User: The target is a glycosyl hydrolase family 32 C-terminal domain-containing protein from Emticicia: MEGLSLEGDNGMTWRNESVPYVIEIAFESDGASDLGVKVLLKSNTNQEAIVGYNFGNEQLYLNTINAGKTNLPDALGLFTTPLKVLRGRVKLYVFVQKNLIEVFANDGEGFLSSQVFPEENSFDWQIFTVGKASVGQLGVYELRK

The starting design is a 69-residue minibinder: MKYIVLIIDEDDEILEADGVYDDEQKARDAAEELAKDPEYARFNPEDLTVAIEHDGNIIYLVVYELVKV

In silico complex, binder last:
């Protein structure tokens, strides 16, 4: 899926039932304030883990506040790291596995990690933007040894 | 082809991922560089991957291929 232009949530939902997997996605902003992916979605729940970039404060973020339930203090939260981007370009590798999300942005210039505690069958994910952007490259990968 | 370096435990549970590389040898070199840390060198790295002690457990650094679906 290359050359896709987005403005806001387009309603498309993707599904991968086999973990772990990796989402590769390259964005170019055309005025978007935020862009990224939401993973660990499940129908009829508010569960999500959000991987995104905010152009206003120049932060890569991983928001796992709603990525399940746990008694461990501080395991879920909003994690951020500064990331300078050129020409509005953000490329993400999002590693999704049973209890871990990891994000590699712009060839390793940004990195975030969080434990997650999703319900069973949390297989859905979505692309999002706040404002206008395009997707130049999109791939979903499974692991083979 | 793309490759990812994983850190897994004795029960094959994935503890973390340590980068995505566009060449298998680059991924293996990255795993070997991590294993050269003096702390890790005390643990016999003769396995297919490097075995290191982490909080009293053995962990492995393993290179996987990413296969597009």
């Amino acid at each position: 899926m290359e050359g896709l232009s987005l403005e806001g949530d387009n309603g498309m939902t993707w599904r991968n039932e086999s973990v772990p997997y990796v989402i590769e996605i390259a964005f170019e902003s055309d005025g978007a304030s935020d862009l990224g992916v939401k993973v660990l979605l499940k129908s009829n729940t508010n569960q999500e883990a959000i991987v995104g970039y905010n152009f206003g404060n120049e932060q890569l973020y991983l928001n796992t506040i709603n990525a399940g339930k746990t008694n461990l203090p501080d395991a879920l939260g909003l994690f951020t790291t500064p990331l300078k981007v050129l020409r509005g370009r953000v490329k993400l590798y999002v590693f999704v596995q049973k209890n871990l999300i990891e994000v590699f942005a712009n060839d390793g210039e940004g990195f975030l990690s969080s434990q997650v505690f999703p319900e069973e069958n949390s297989f859905d994910w979505q692309i999002f933007t706040v404002g206008k952007a395009s997707v130049g490259q999109l791939g979903v990968y499974e692991l083979r040894k | 082809m793309k490759y990812i370096v994983l850190i897994i435990d004795e029960d094959d549970e994935i503890l973390e991922a340590d980068g995505v590389y566009d060449d298998e040898q680059k991924a293996r070199d990255a795993a070997e560089e991590l294993a050269k840390d003096p702390e890790y060198a005390r643990f016999n790295p003769e396995d297919l991957t490097v075995a290191i002690e982490h909080d009293g457990n053995i962990i492995y650094l393993v290179v996987y291929e990413l296969v597009k679906v």

Where does it sit?

Expert: Every structure and binding outcome here is a prediction from a modelled interface, not a measurement. The binder covers a target sheet bearing Val22, Tyr93, Phe95, Phe104 and Leu143. Its fourth strand and tail form backbone hydrogen bonds with target Val140, Glu142 and Arg144. Each trial makes substitutions in the parent, the best binder so far.

User: Leu6Ser + Val62Asp + Glu65Phe changes residues that respectively touch target Phe95 and Leu143, touch Lys145, and form a salt bridge with Arg144. How does it stack up against the parent?

Expert: Far behind in predicted binding, with no reliable pose. Losing nonpolar contacts and a charge pair could explain that, but the substitutions cannot be separated.

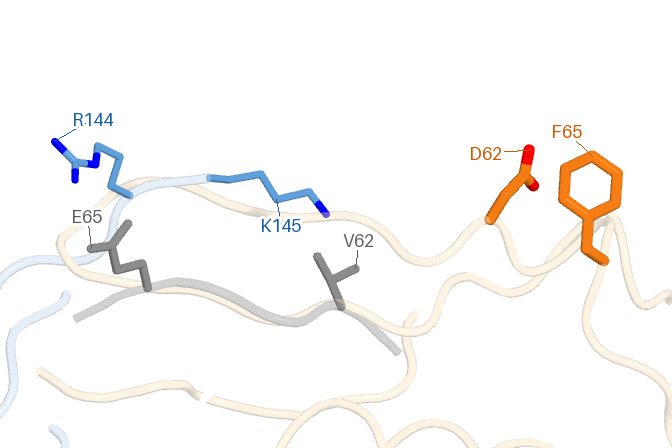
Glu65Phe and Val62Asp are overlaid on the parent's pose near target Arg144 and Lys145, with old side chains gray, new ones orange and target residues blue. Each close-up shows one of several predicted models, with close polar atoms joined by dashes; a bond that most other predictions lack is treated as absent in the text.

User: Binder Lys2 pairs with target Glu24, Leu6 touches target Phe95 and Leu143, and Ile14 meets target Phe95 and Gln97. Does Lys2Gln + Leu6Ala + Ile14Leu bring stronger binding?

Expert: No, predicted binding roughly matches the parent's. Gln2 hydrogen-bonds to target Glu24, Tyr93 and Tyr141, while Ala6 loses its contacts and Leu14 keeps only target Gln97. New hydrogen bonds and less repulsion from target Lys91 may offset the lost packing and salt bridge.

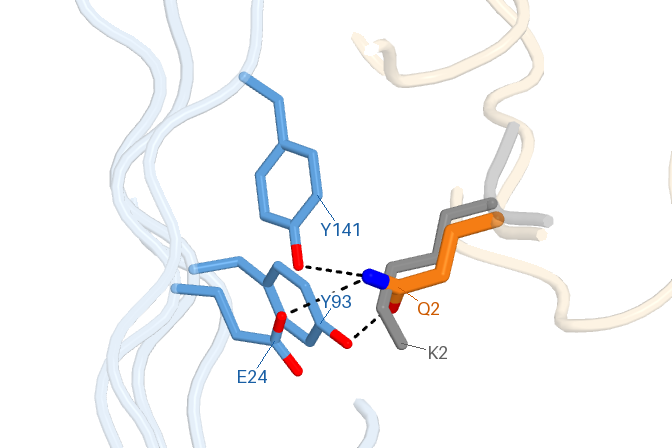
Lys2Gln is shown with target Glu24, Tyr93 and Tyr141.

User: Is Arg28Glu, at a helix position with no steady target contact, harmful or helpful to the complex?

Expert: Helpful in the prediction, so this becomes the parent. Glu28 also stays clear of the target, and binder Glu65 packs less against target Arg144. The contacts do not explain the gain.

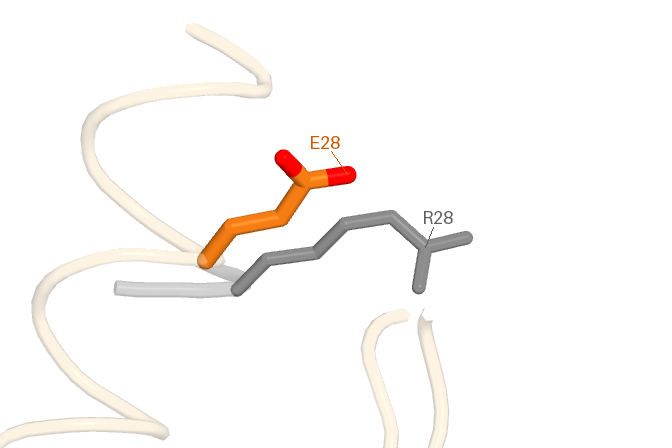
Arg28Glu is shown with no target residue close enough to draw.

User: Leu66, in the binder's fourth strand, nestles against target Val22, Tyr141 and Leu143. Does Leu66Gln lose affinity?

Expert: Yes, predicted affinity falls sharply, and no convincing pose remains. This hydrophobic patch probably cannot satisfy an amide's need for hydrogen bonds.

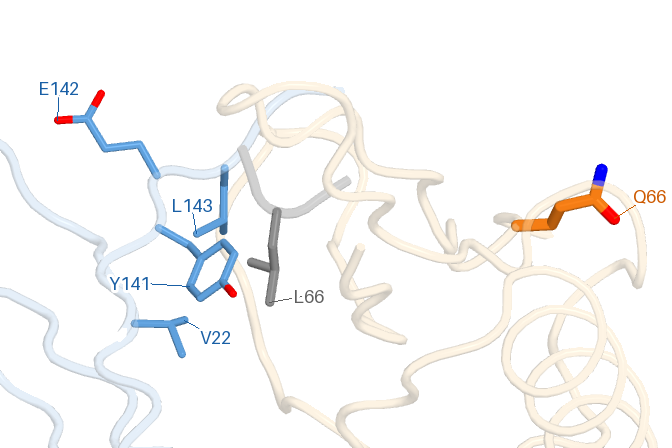
Leu66Gln is overlaid on the parent's pose beside target Val22, Tyr141, Glu142 and Leu143.

User: Asp18, in the binder's second strand, only grazes target Phe104. Is Asp18Leu bad news for binding?

Expert: No, it is predicted to be good news and is carried forward. Leu18 still only grazes the ring, but may suit that nonpolar neighbour better than a charge does. Elsewhere, binder Asp12 gains a salt bridge with target Lys145, while binder Leu6 loses contact with target Phe95.

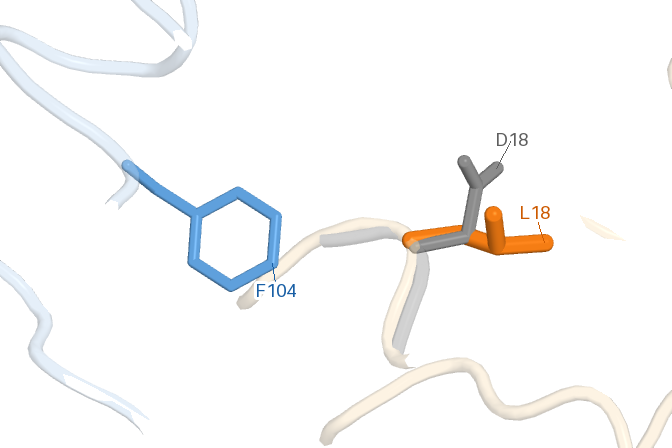
Asp18Leu is shown with target Phe104.

User: Binder Glu16 lies near the like charge of target Glu102. How does Glu16Lys compare with the parent?

Expert: Roughly level in predicted binding, so the parent stays. Lys16 merely brushes target Leu100, Glu102 and Phe111, and binder Leu6 slips off target Leu143. Reversing the charge yields no steady salt bridge, which may limit its value.

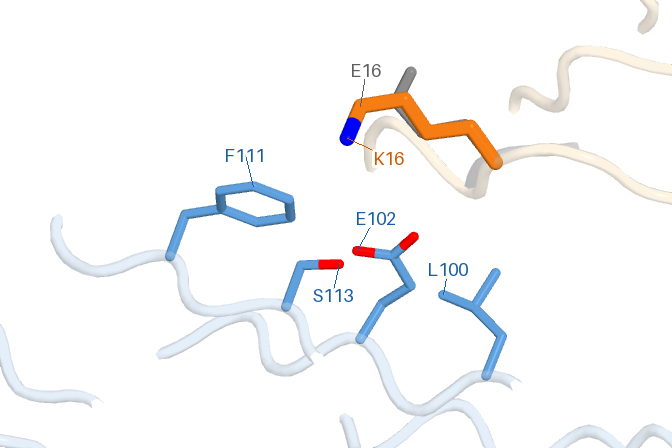
Glu16Lys is shown with target Leu100, Glu102, Phe111 and Ser113.

User: Binder Tyr64 lies along target Leu143, Arg144 and Lys145, Glu65 pairs with that arginine, and Val67 leans on it. Does Tyr64Phe + Glu65Arg + Val67Leu strengthen binding?

Expert: No, predicted binding weakens greatly. Packing and backbone hydrogen bonds persist, but the salt bridge is gone. Placing Arg65 beside the target's arginine is the likeliest cause, though it is not tested alone.

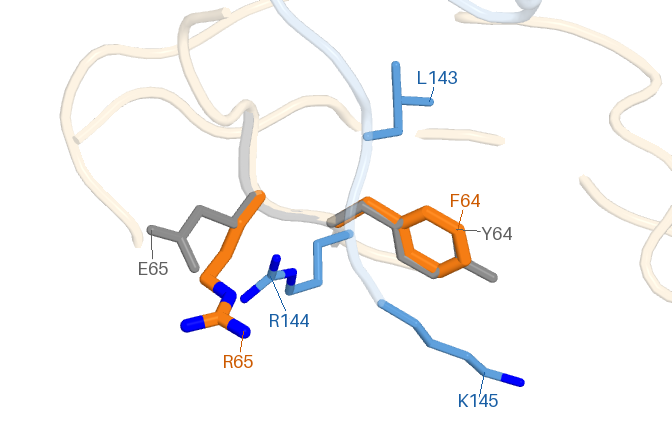
Tyr64Phe and Glu65Arg are shown with target Leu143, Arg144 and Lys145.

User: Glu65Gly + Lys68Tyr replaces that same glutamate and a lysine resting on target Tyr141. Harmful or helpful?

Expert: Very harmful in the prediction, leaving no dependable pose. Glycine removes the charge partner of target Arg144 and may loosen the strand, although Tyr68 could also contribute.

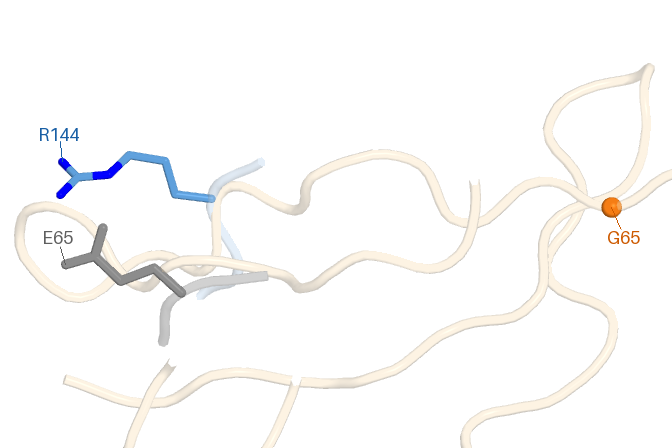
Glu65Gly is overlaid on the parent's pose beside target Arg144.

User: Val20, in the binder's second strand, touches target Tyr93. Does Val20Ile lose affinity?

Expert: No, predicted affinity is preserved. The longer side chain also reaches target Val22 and Phe104, but the extra contact brings no clear gain, so valine stays.

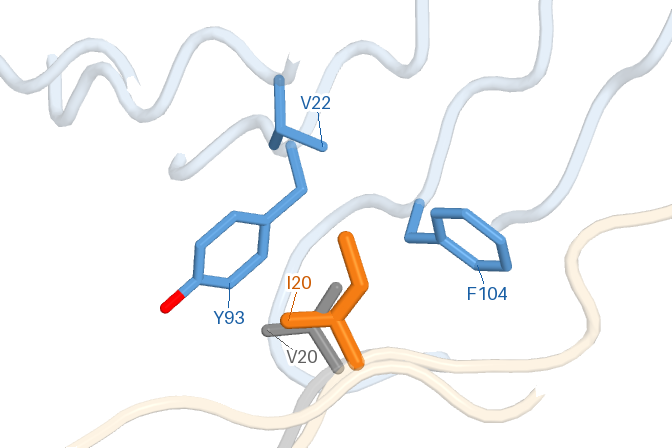
Val20Ile is shown with target Val22, Tyr93 and Phe104.

User: Binder Leu18 just reaches target Phe104. Is Leu18Trp bad news?

Expert: Yes, predicted binding is weaker. Tryptophan makes only the same glancing contact, so its bulk may be awkward to accommodate while adding no useful packing.

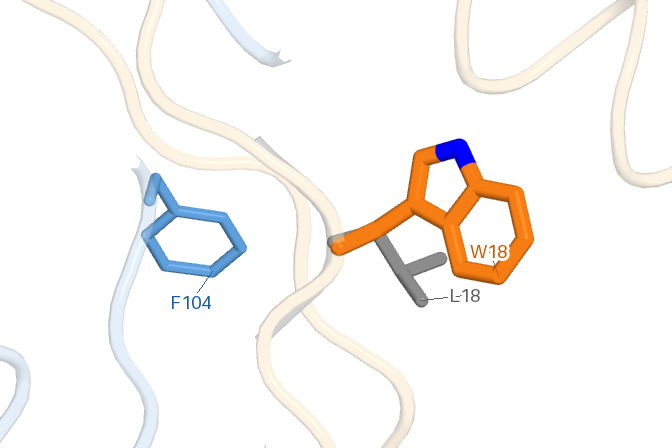
Leu18Trp is shown with target Phe104.

User: Binder Ile8 has no steady target contact, and Val20 rests on target Tyr93. How does Ile8Val + Val20Ile stack up?

Expert: Roughly level in the prediction, and neither is kept. Val8 stays off the interface, while Ile20 again adds target Val22 and Phe104 without evident benefit.

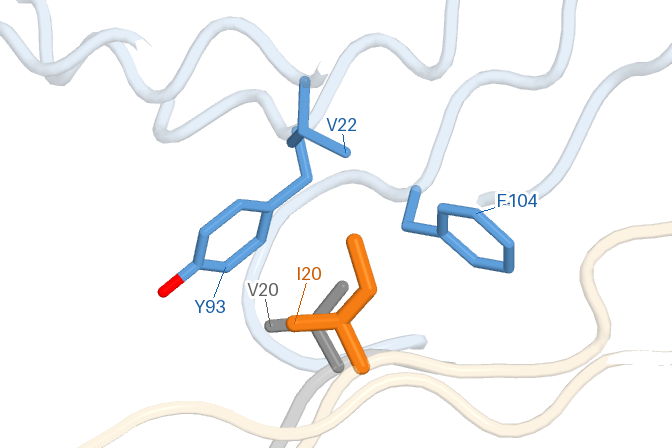
Val20Ile appears beside target Val22, Tyr93 and Phe104.

User: Glu16Asn + Phe43Asp + Leu61Phe changes the acid near target Glu102 and two residues without steady target contacts. Does it bring stronger binding?

Expert: Yes, stronger binding is predicted, and all three enter the parent. Asn16 hydrogen-bonds to target Glu102, which binder Ala17 now also packs against. Asp43 and Phe61 stay off the interface. Trading repulsion for a hydrogen bond plausibly helps, but no single substitution can take the credit.

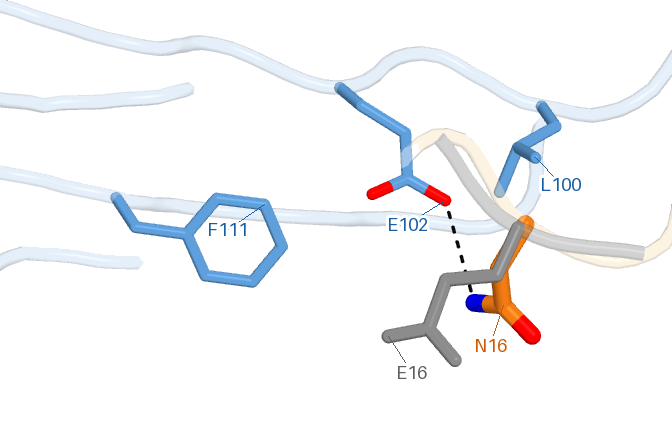
Glu16Asn is shown with target Leu100, Glu102 and Phe111.

User: Is Asp37Asn, at a loop position with no lasting target contact, harmful or helpful?

Expert: Neither; it is predicted to be roughly neutral and is not kept. Asn37 likewise finds no target partner.

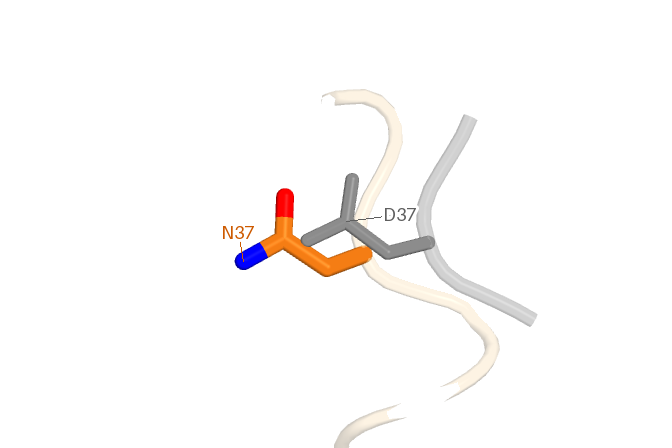
Asp37Asn is shown with no target residue near enough to draw.

User: Binder Asn16 hydrogen-bonds to target Glu102. Does Asn16Lys lose affinity?

Expert: No, predicted affinity holds, and the parent stays. Lys16 only skims target Leu100 and Glu102, which suggests that the asparagine's hydrogen bond is dispensable.

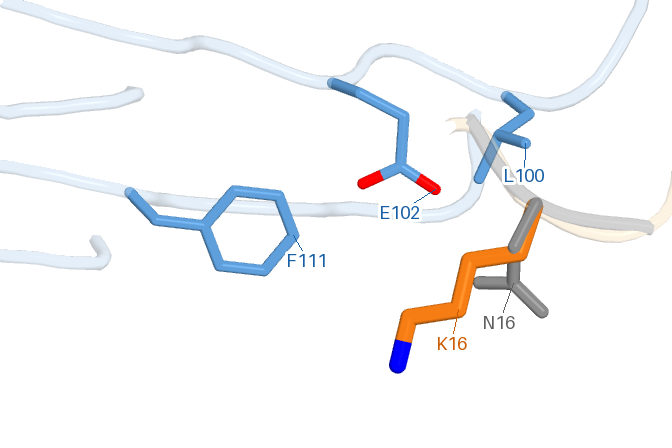
Asn16Lys is shown with target Leu100, Glu102 and Phe111.

User: Binder Ala17 sits against target Phe95, Glu102 and Phe104, and Leu66 against target Val22, Tyr141 and Leu143. Is Ala17Arg + Leu66Asn bad news?

Expert: Yes, very bad news for predicted binding, with no reliable pose. Arginine may overcrowd the alanine's niche, but the earlier glutamine result suggests that a polar residue at binder position 66 could be enough.

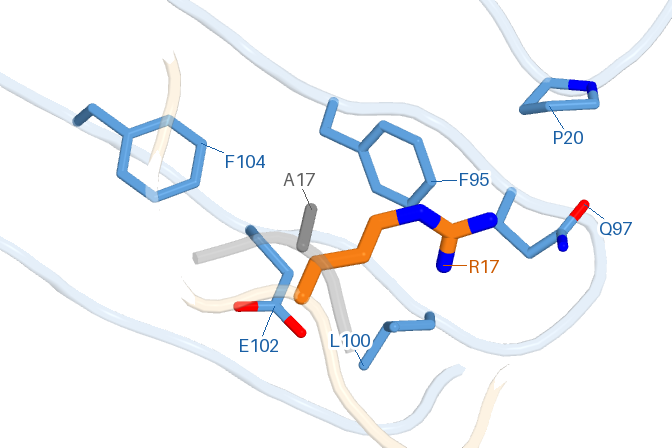
Ala17Arg is overlaid on the parent's pose among target Pro20, Phe95, Gln97, Leu100, Glu102 and Phe104.

User: Leu6, in the binder's first strand, now touches target Leu143. How does Leu6Phe compare with the parent?

Expert: Far behind in predicted binding. Phe6 reaches both target Phe95 and Leu143, but binder Ile4 loses both, and binder Val20 loses target Phe104. The ring seems to gain its contact by displacing its neighbours.

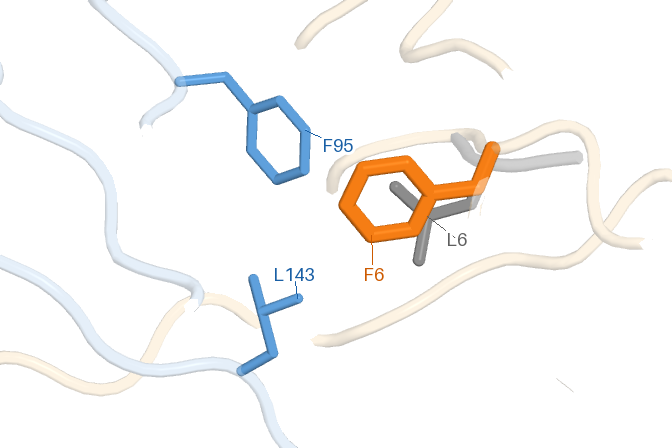
Leu6Phe is shown with target Phe95 and Leu143.

User: In the parent, Val20 touches target Tyr93 and Phe104, while binder Glu53 has no steady target contact. Does Val20Ile + Glu53Asp strengthen binding?

Expert: Yes, predicted binding is stronger, and both are kept. Ile20 touches the same two rings, Asp53 stays off the interface, and binder Leu6 regains target Phe95. Since Val20Ile is neutral in earlier trials, the gain may depend on Asp53 or on the changed parent.

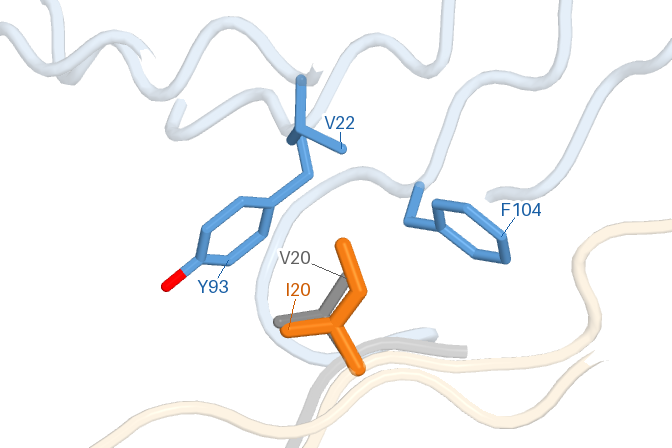
Val20Ile is drawn with target Val22, Tyr93 and Phe104.

User: Which design is best overall?

Expert: The one carrying Glu16Asn + Asp18Leu + Val20Ile + Arg28Glu + Phe43Asp + Glu53Asp + Leu61Phe. It has a confidently modelled interface and is predicted to bind far better than the start: MKYIVLIIDEDDEILNALGIYDDEQKAEDAAEELAKDPEYARDNPEDLTVAIDHDGNIIYFVVYELVKV

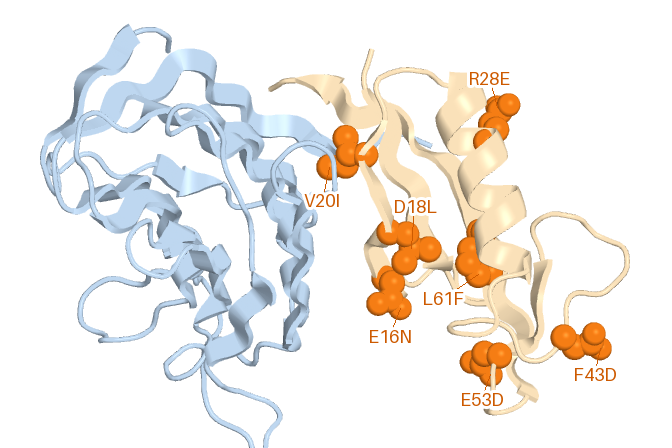
The whole final complex shows the target in pale blue and the binder in pale orange, with side chains that differ from the start as orange spheres.

User: What does this target want from a binder?

Expert: The predictions favor a strand whose backbone, at binder positions 65, 67 and 69, pairs with target Arg144, Glu142 and Val140. Along it, they favor hydrophobic Leu66 and probably acidic Glu65 opposite the target's arginine, though that glutamate is only ever changed in combination.

Over the target's Tyr93, Phe95, Phe104 and Leu143, they favor modest aliphatic side chains: binder Ile4, Leu6, Ile14, Ala17, Leu18 and valine or isoleucine at 20. Around that patch, binder position 2 appears to accept lysine or glutamine, position 16 accepts asparagine or lysine, and Asp12 pairs with target Lys145.

They disfavor polar amides at binder position 66, phenylalanine at 6 and tryptophan at 18. Extra contacts alone do not ensure better predicted binding, and a substitution away from the interface, such as Arg28Glu, can improve it.